The starting design is a 70-residue minibinder that lays its first helix across the strands of its target, a DUF4440 domain-containing protein from Micromonosporaceae. The following loop and second helix extend the interface.

Target sequence: MNVDVYELHRAFVQAELRADAGALRKLLAEDFRSIGDQGYVLDKAQWIAKFADFAYTALDSSDVEVSAYDRAAVVRYVQRSRSVWQGQAMALTSRASQIWVAQPGGWRLAGLQFSSLPDQPA

Starting binder: MPVLTPEQAIESVMQLVQHGVLVAPAPPGVDKAEAAEALRLYNSDDPDDRETARRIAVRIARKLGREVEE

In silico complex, binder last:
């Protein structure tokens, strides 16, 4: 594998922390889908649009595991987040996975999925 | 389908917000203002406000088809 998947993961995290729509447009595949803890699905435009009134104030990844394949990589991790929405602070912890794919012009995030941790209040 | 506690209903509201569901076409019957009020009350130091927040979150969860204890 000649791509640094940890750097891709970090670039995505930084783009979210900065609410950087331009960076997110470059990192997300055109057919990107996210699946939330409650099973709802967002596409690329919807994921980016959430940052209009939602802001992460901290995003920490732990227990990061990378599985690398010829044209894909899966990042599995625990996400601890702090955020603000409508003036209200929140904190959440989820298991998360990212599916990165190699495309002409570079690697793109194709999938992002969250699940609640079994040993926390949901 | 798992039965939620009222505290888990609060967490479910936070999950909807963090995922961005309320910016996308919101699920039918879910009100951004109601979700924001639940979070505001949950962040209060007043235990009566936090109990009111739990009741609001339970109402939201039931609108989404979740079974909640109590």
């Amino acid at each position: 594998m000649n791509v640094d998947v940890y750097e891709l993961h970090r670039a995505f995290v930084q783009a979210e922390l900065r609410a950087d729509a331009g960076a997110l447009r470059k990192l997300l595949a055109e057919d990107f889908r996210s699946i939330g803890d409650q099973g709802y699905v967002l596409d690329k435009a919807q994921w980016i649009a959430k940052f209009a009134d939602f802001a992460y104030t901290a995003l920490d990844s732990s227990d990061v595991e990378v599985s690398a394949y010829d044209r894909a990589a899966v990042v599995r991790y625990v996400q601890r987040s702090r955020s603000v929405w409508q003036g209200q602070a929140m904190a959440l912890t989820s298991r998360a996975s990212q599916i990165w794919v190699a495309q002409p012009g570079g690697w793109r995030l194709a999938g992002l999925q969250f699940s609640s941790l079994p040993d926390q209040p949901a | 389908m798992p039965v939620l506690t009222p505290e888990q209903a609060i967490e479910s509201v936070m999950q909807l917000v963090q995922h961005g569901v309320l910016v996308a076409p919101a699920p039918p019957g879910v009100d951004k203002a109601e979700a924001a009020e639940a979070l505001r009350l949950y962040n209060s130091d007043d235990p009566d406000d936090r109990e009111t927040a739990r009741r609001i979150a339970v109402r939201i969860a039931r609108k989404l088809g979740r079974e909640v204890e109590e």

Every structure here is predicted, and every change in binding reflects a model's assessment of the interface, with nothing measured.

On the binder's first helix, M14 and V17 meet a hydrophobic patch made of target F54, W85, M90 and L92, while binder Q15, Q18 and H19 supply hydrogen bonds. On the second helix, A36 and L39 lean against target W85. Each round makes substitutions in the incumbent, the best design so far.

## Round 1: Arginine and two isoleucines

What happens when Q18R in the first helix joins K32I and A36I in the second? The set is computed to be highly unfavorable, and no reliable pose emerges. Binder Q18 lies among target F54, Y56 and L92 and hydrogen-bonds to S81, a site that may poorly accommodate a long, charged arginine. Isoleucine also cannot keep binder K32's salt bridge to target D53. Either could contribute, and the starting design stays.

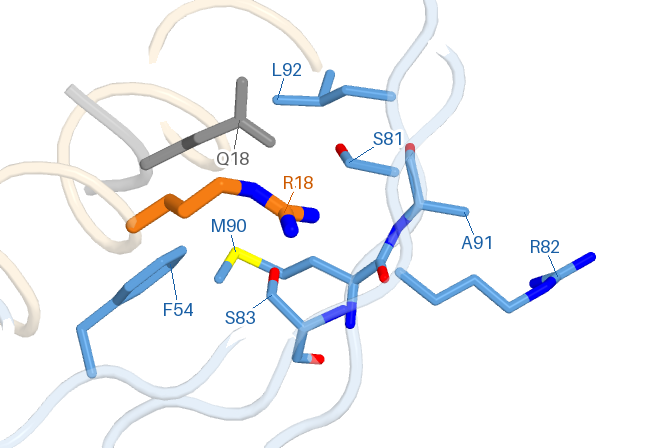
Q18R laid onto the earlier pose, with the old side chain gray, the new one orange and target residues, including F54, S81 and L92, blue. Here and below, any dashes link polar atoms that lie close in one sampled model; the discussion ignores those that don't recur across predictions.

## Round 2: Changing sizes

How do E11D, L16Y, Q18A and A36V fare together? This variant is expected to be a stronger binder, and it becomes the incumbent. Binder D11 gains a hydrogen bond to target S116, Y16 rests on target Y40, and V36 stays against target W85 and Q86. Binder A18 gives up the bond to target S81 but keeps its backbone bond to K50 and its contact with F54. The glutamine therefore seems dispensable, though no single substitution can claim the gain.

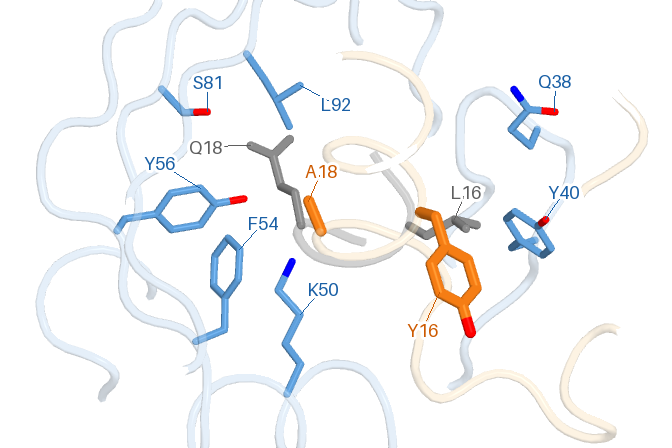
Q18A and L16Y, with target Y40, K50, F54 and S81.

## Round 3: More hydrophobic surface

Do L22F in the loop and R40L in the second helix help? The pair is computed to be unfavorable and is dropped. Binder L22 touches target A49 and K50 and makes a backbone hydrogen bond to Q46, all of which phenylalanine trades for target W85. Binder position 40 meets target Q88 either way, so the loop's lost attachment is one plausible cost.

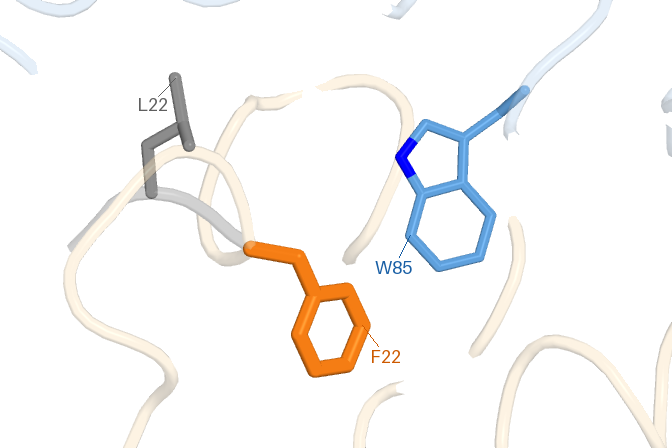
L22F beside target W85, with the old binder laid onto the new pose.

## Round 4: Proline and arginine

What about V21P with L39R? The result is expected to be a much weaker binder, with no trustworthy placement on the target. In the incumbent, L39 nestles against target W85, Q88 and M90, where a charge would probably be costly to bury. Binder V21 only grazes the target, but proline could distort the loop, so the causes remain entangled.

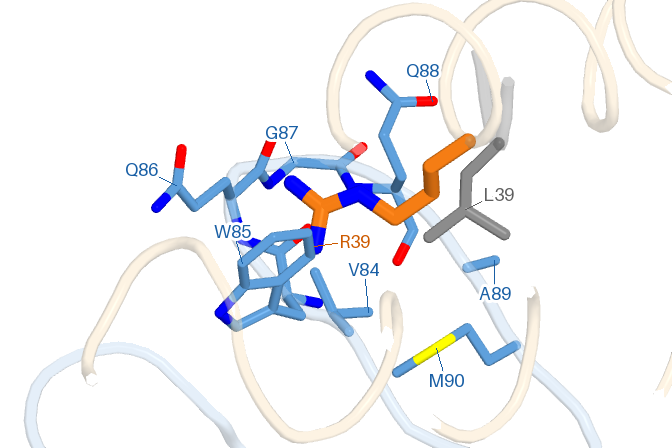
L39R laid onto the earlier pose, near target W85, Q88 and M90.

## Round 5: Moving a positive charge

Would you keep Q15R, V23P and K32L? Together they are computed to be unfavorable, so the incumbent stands. Binder R15 forms a salt bridge with target D37 and hydrogen bonds to S94 and the T93 backbone, but loses the bond to S116. Binder position 23 shifts from target Y40 to Q46, while position 32 remains on target W85. These contacts do not readily explain the decline, and a new salt bridge evidently guarantees nothing.

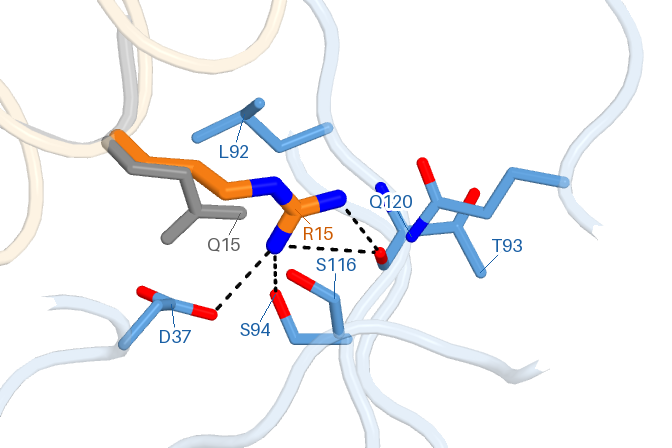
Q15R among target D37, T93, S94 and S116.

## Round 6: Across both helices

Where do E7D, Y16K, A18V and L39Y take the design? They are computed to be strongly unfavorable, leaving its position uncertain. Binder E7 has no stable contact, but Y16 lies on target Y40, A18 on target F54, and L39 on target W85 and M90. Lysine may cover its aromatic partner poorly, branched valine may strain the helix, or tyrosine may crowd the leucine's site. None is kept.

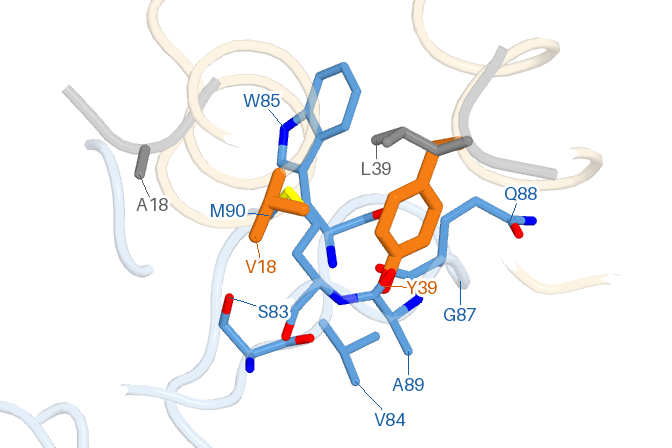
A18V and L39Y laid onto the earlier pose, with target S83, W85, Q88 and M90.

## Round 7: Two amides

Can D11Q and P25N, both at the edge of the interface, make a difference? They are computed to be favorable, and both carry forward. Binder position 11 loses its hydrogen bond to target S116 and now brushes A91 and L92, while binder N25 just reaches target Q46. Elsewhere, binder Q15 gains a hydrogen bond to target Q38, and binder H19 gains one to target D37. Other contacts disappear, so the benefit may come from the helix settling differently.

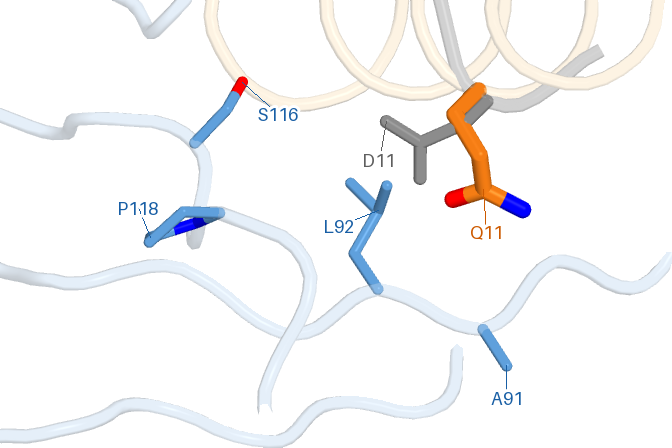
D11Q, with target A91, L92, S116 and P118.

## Round 8: Two leucines and a proline

What if V23P returns, this time with S12L and Y16L? The combination is expected to be a stronger binder and takes over as incumbent. Binder L12 and L16 both lie against target Q38, with L16 also on target Y40. Proline itself makes only glancing contact, but its loop neighbors L22 and P27 now meet target W85 and Y40, respectively. Since V23P also appears in the unfavorable round 5, these bundles cannot establish its own worth.

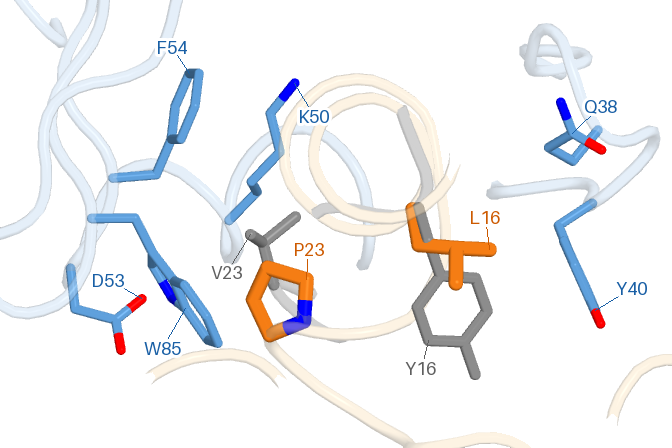
V23P and Y16L, with target Q38, Y40, K50 and W85.

## Round 9: Three neighbors

How does the first helix take M14E, Q15V and L16K? The trio is computed to be very unfavorable, with no dependable pose, and is discarded. Binder M14 covers target M90 and L92, and binder L16 covers target Y40, so both new charges replace hydrophobic contacts. Valine, meanwhile, cannot reproduce binder Q15's hydrogen bonds to target Q38 and S116. Any of these mismatches could be responsible.

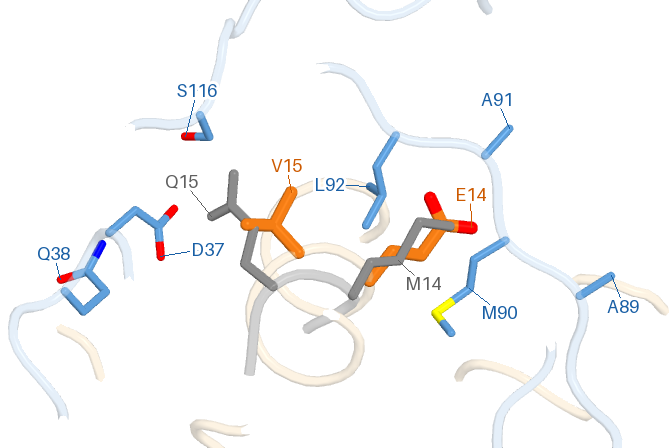
Q15V and M14E, with target Q38, M90, L92 and S116.

## Round 10: Positions 16 and 18

Does L16Y with A18N shift the balance? The pair is computed to be roughly neutral, and the incumbent remains. Binder N18 adds a hydrogen bond to target S83 and contact with L92, but binder M14 loses its own contact with that leucine. Binder Y16 keeps target Y40 while leaving Q38. The gains and losses may simply cancel.

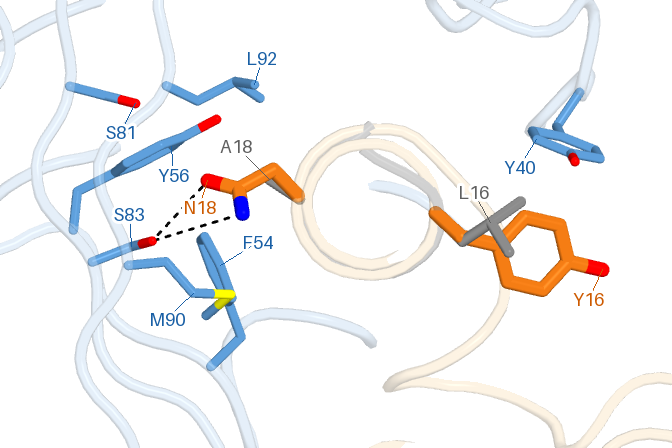
A18N and L16Y, with target Y40, F54, S83 and L92.

## Round 11: Lysine to arginine

What does K32R do alone? It is expected to bind about as well as the incumbent and is not adopted. Both side chains reach from the second helix to form a salt bridge with target D53. Arginine lacks lysine's contacts with target W85 and Q86, which suggests that those contribute little from this position.

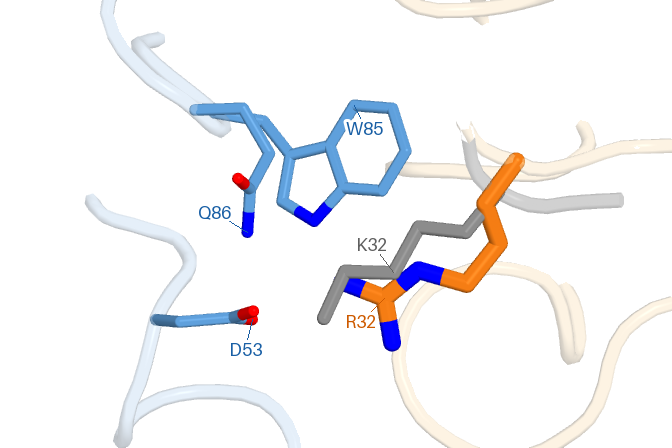
K32R near target D53, W85 and Q86.

## Round 12: Glycine in the loop

What follows from removing a side chain with V21G? The substitution is computed to be favorable and joins the incumbent. Valine rests on target Y40 and L42, whereas glycine only skims L42. Farther along the loop, however, binder A24 gains contact with target A49, and binder N25 with target Q46. Glycine permits backbone angles that valine resists, which may let the loop seat better. Here the credit belongs to one substitution.

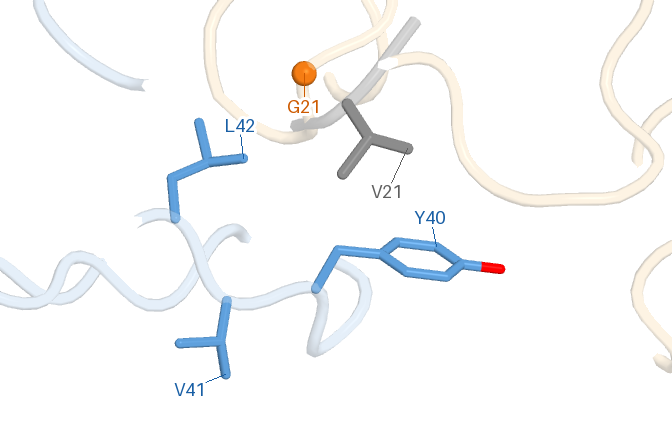
V21G beside target Y40, V41 and L42.

## Round 13: An acid and a base

Do L12E and H19K suit the first helix? This variant is expected to be a far weaker binder. Binder K19 makes a salt bridge to target D37 and a hydrogen bond to S94, but lacks histidine's contact with F114. Binder E12 leaves target Q38, and binder Q15 loses its bond to target S116. The histidine ring may fit this partly hydrophobic site better than a charged chain, although L12E could share the blame. The incumbent holds.

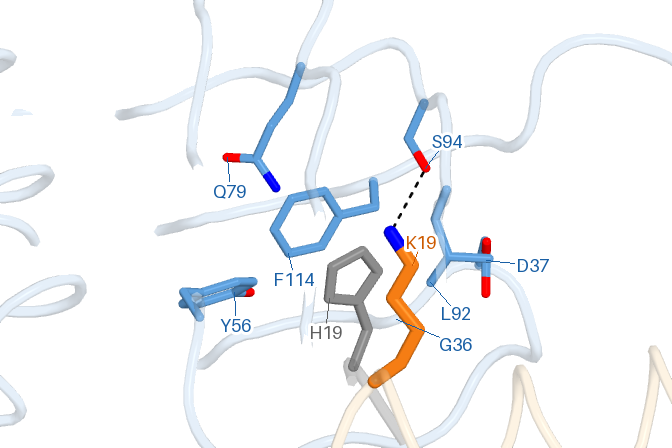
H19K among target D37, L92, S94 and F114.

## Round 14: Like for like

Will M14I and R40K change the prediction? They are computed to make little difference and are left behind. Binder I14 covers target M90 and L92 as methionine does, and binder K40 meets target Q88 as arginine does. Both sites appear to accept similar chemistry in a different shape.

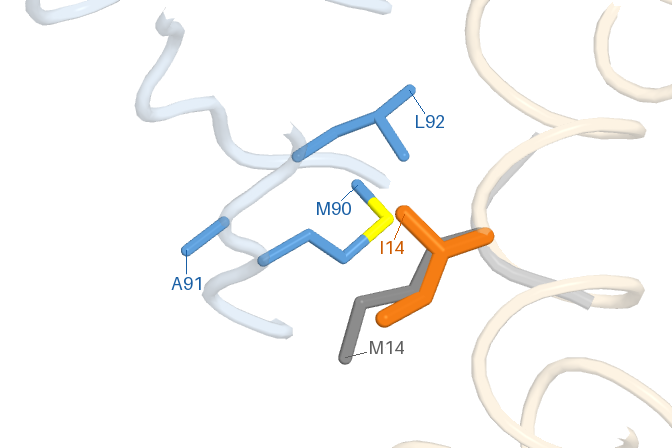
M14I against target M90, A91 and L92.

## Round 15: At the periphery

What would you expect from Q8V in the first helix and L64F in the third? The pair is computed to be markedly unfavorable and is set aside. Binder position 8 has no lasting target contact before or after, while F64 turns a light touch on target Y40 into fuller packing. The contacts do not explain so large a drop.

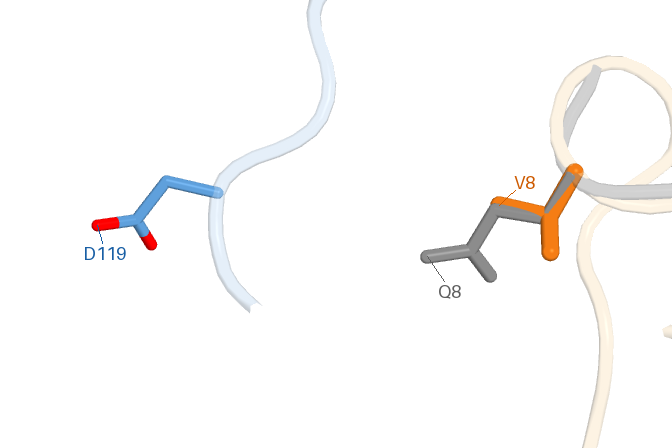
Q8V, with target D119.

## Round 16: Second helix and tail

How does L39N fare alongside E69P? The variant is expected to be a weaker binder, so neither is retained. Binder N39 still meets target Q88 and M90 but loses W85, although binder A35 now touches that ring. Binder position 69 makes no consistent contact in either form, so replacing leucine with a polar amide seems the likelier cause.

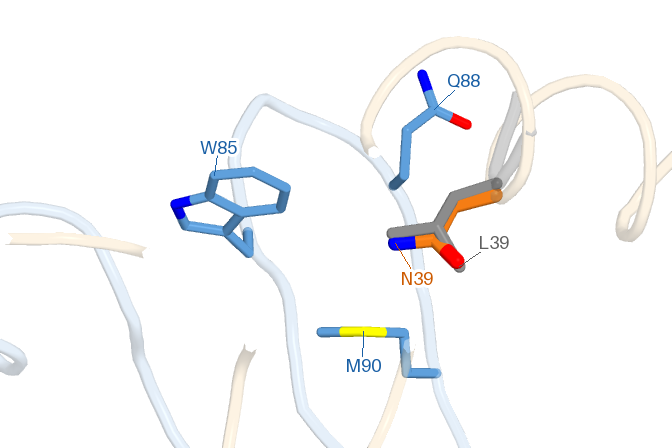
L39N beside target W85, Q88 and M90.

## The resulting design

The best design is the incumbent from round 12, which is expected to be a much stronger binder than the start. It carries E11Q, S12L, Q18A, V21G, V23P, P25N and A36V, with position 16 back at leucine.

Final binder: MPVLTPEQAIQLVMQLVAHGGLPANAPPGVDKAEAVEALRLYNSDDPDDRETARRIAVRIARKLGREVEE

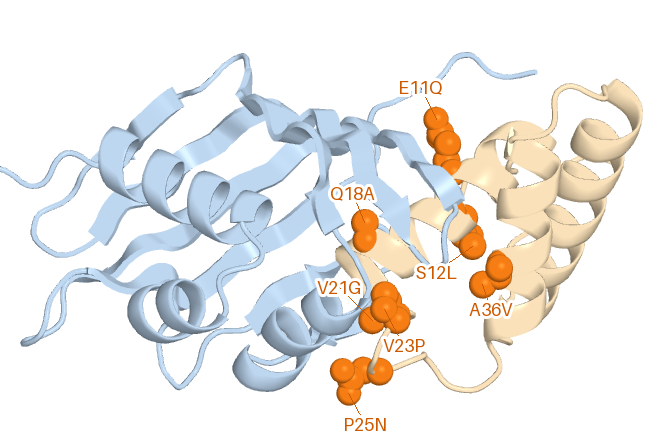
The final complex, with the target pale blue, the binder pale orange and side chains that differ from the start as orange spheres.

So what does this target want? The predictions favor hydrophobic cover for target F54, W85, M90 and L92, supplied by binder M14, V17, L22, V36 and L39, with isoleucine also tolerated at 14. Leucine or tyrosine at binder position 16 suits target Y40. Among these contacts sit two polar anchors: binder Q15, bonded to target Q38 and S116, and binder H19, bonded to target D37 and resting on F114.

Alanine serves at binder position 18, where asparagine also seems acceptable. In the loop, glycine at 21 is the only predicted gain isolated to a single substitution, and it accompanies closer contact with target Q46 and A49.

The predictions argue against charges at binder positions 14, 15, 16, 18 and 19, even where a salt bridge forms, and against arginine, tyrosine or asparagine at 39. Each of those cautions rests on substitutions made in combination, so their individual costs remain uncertain.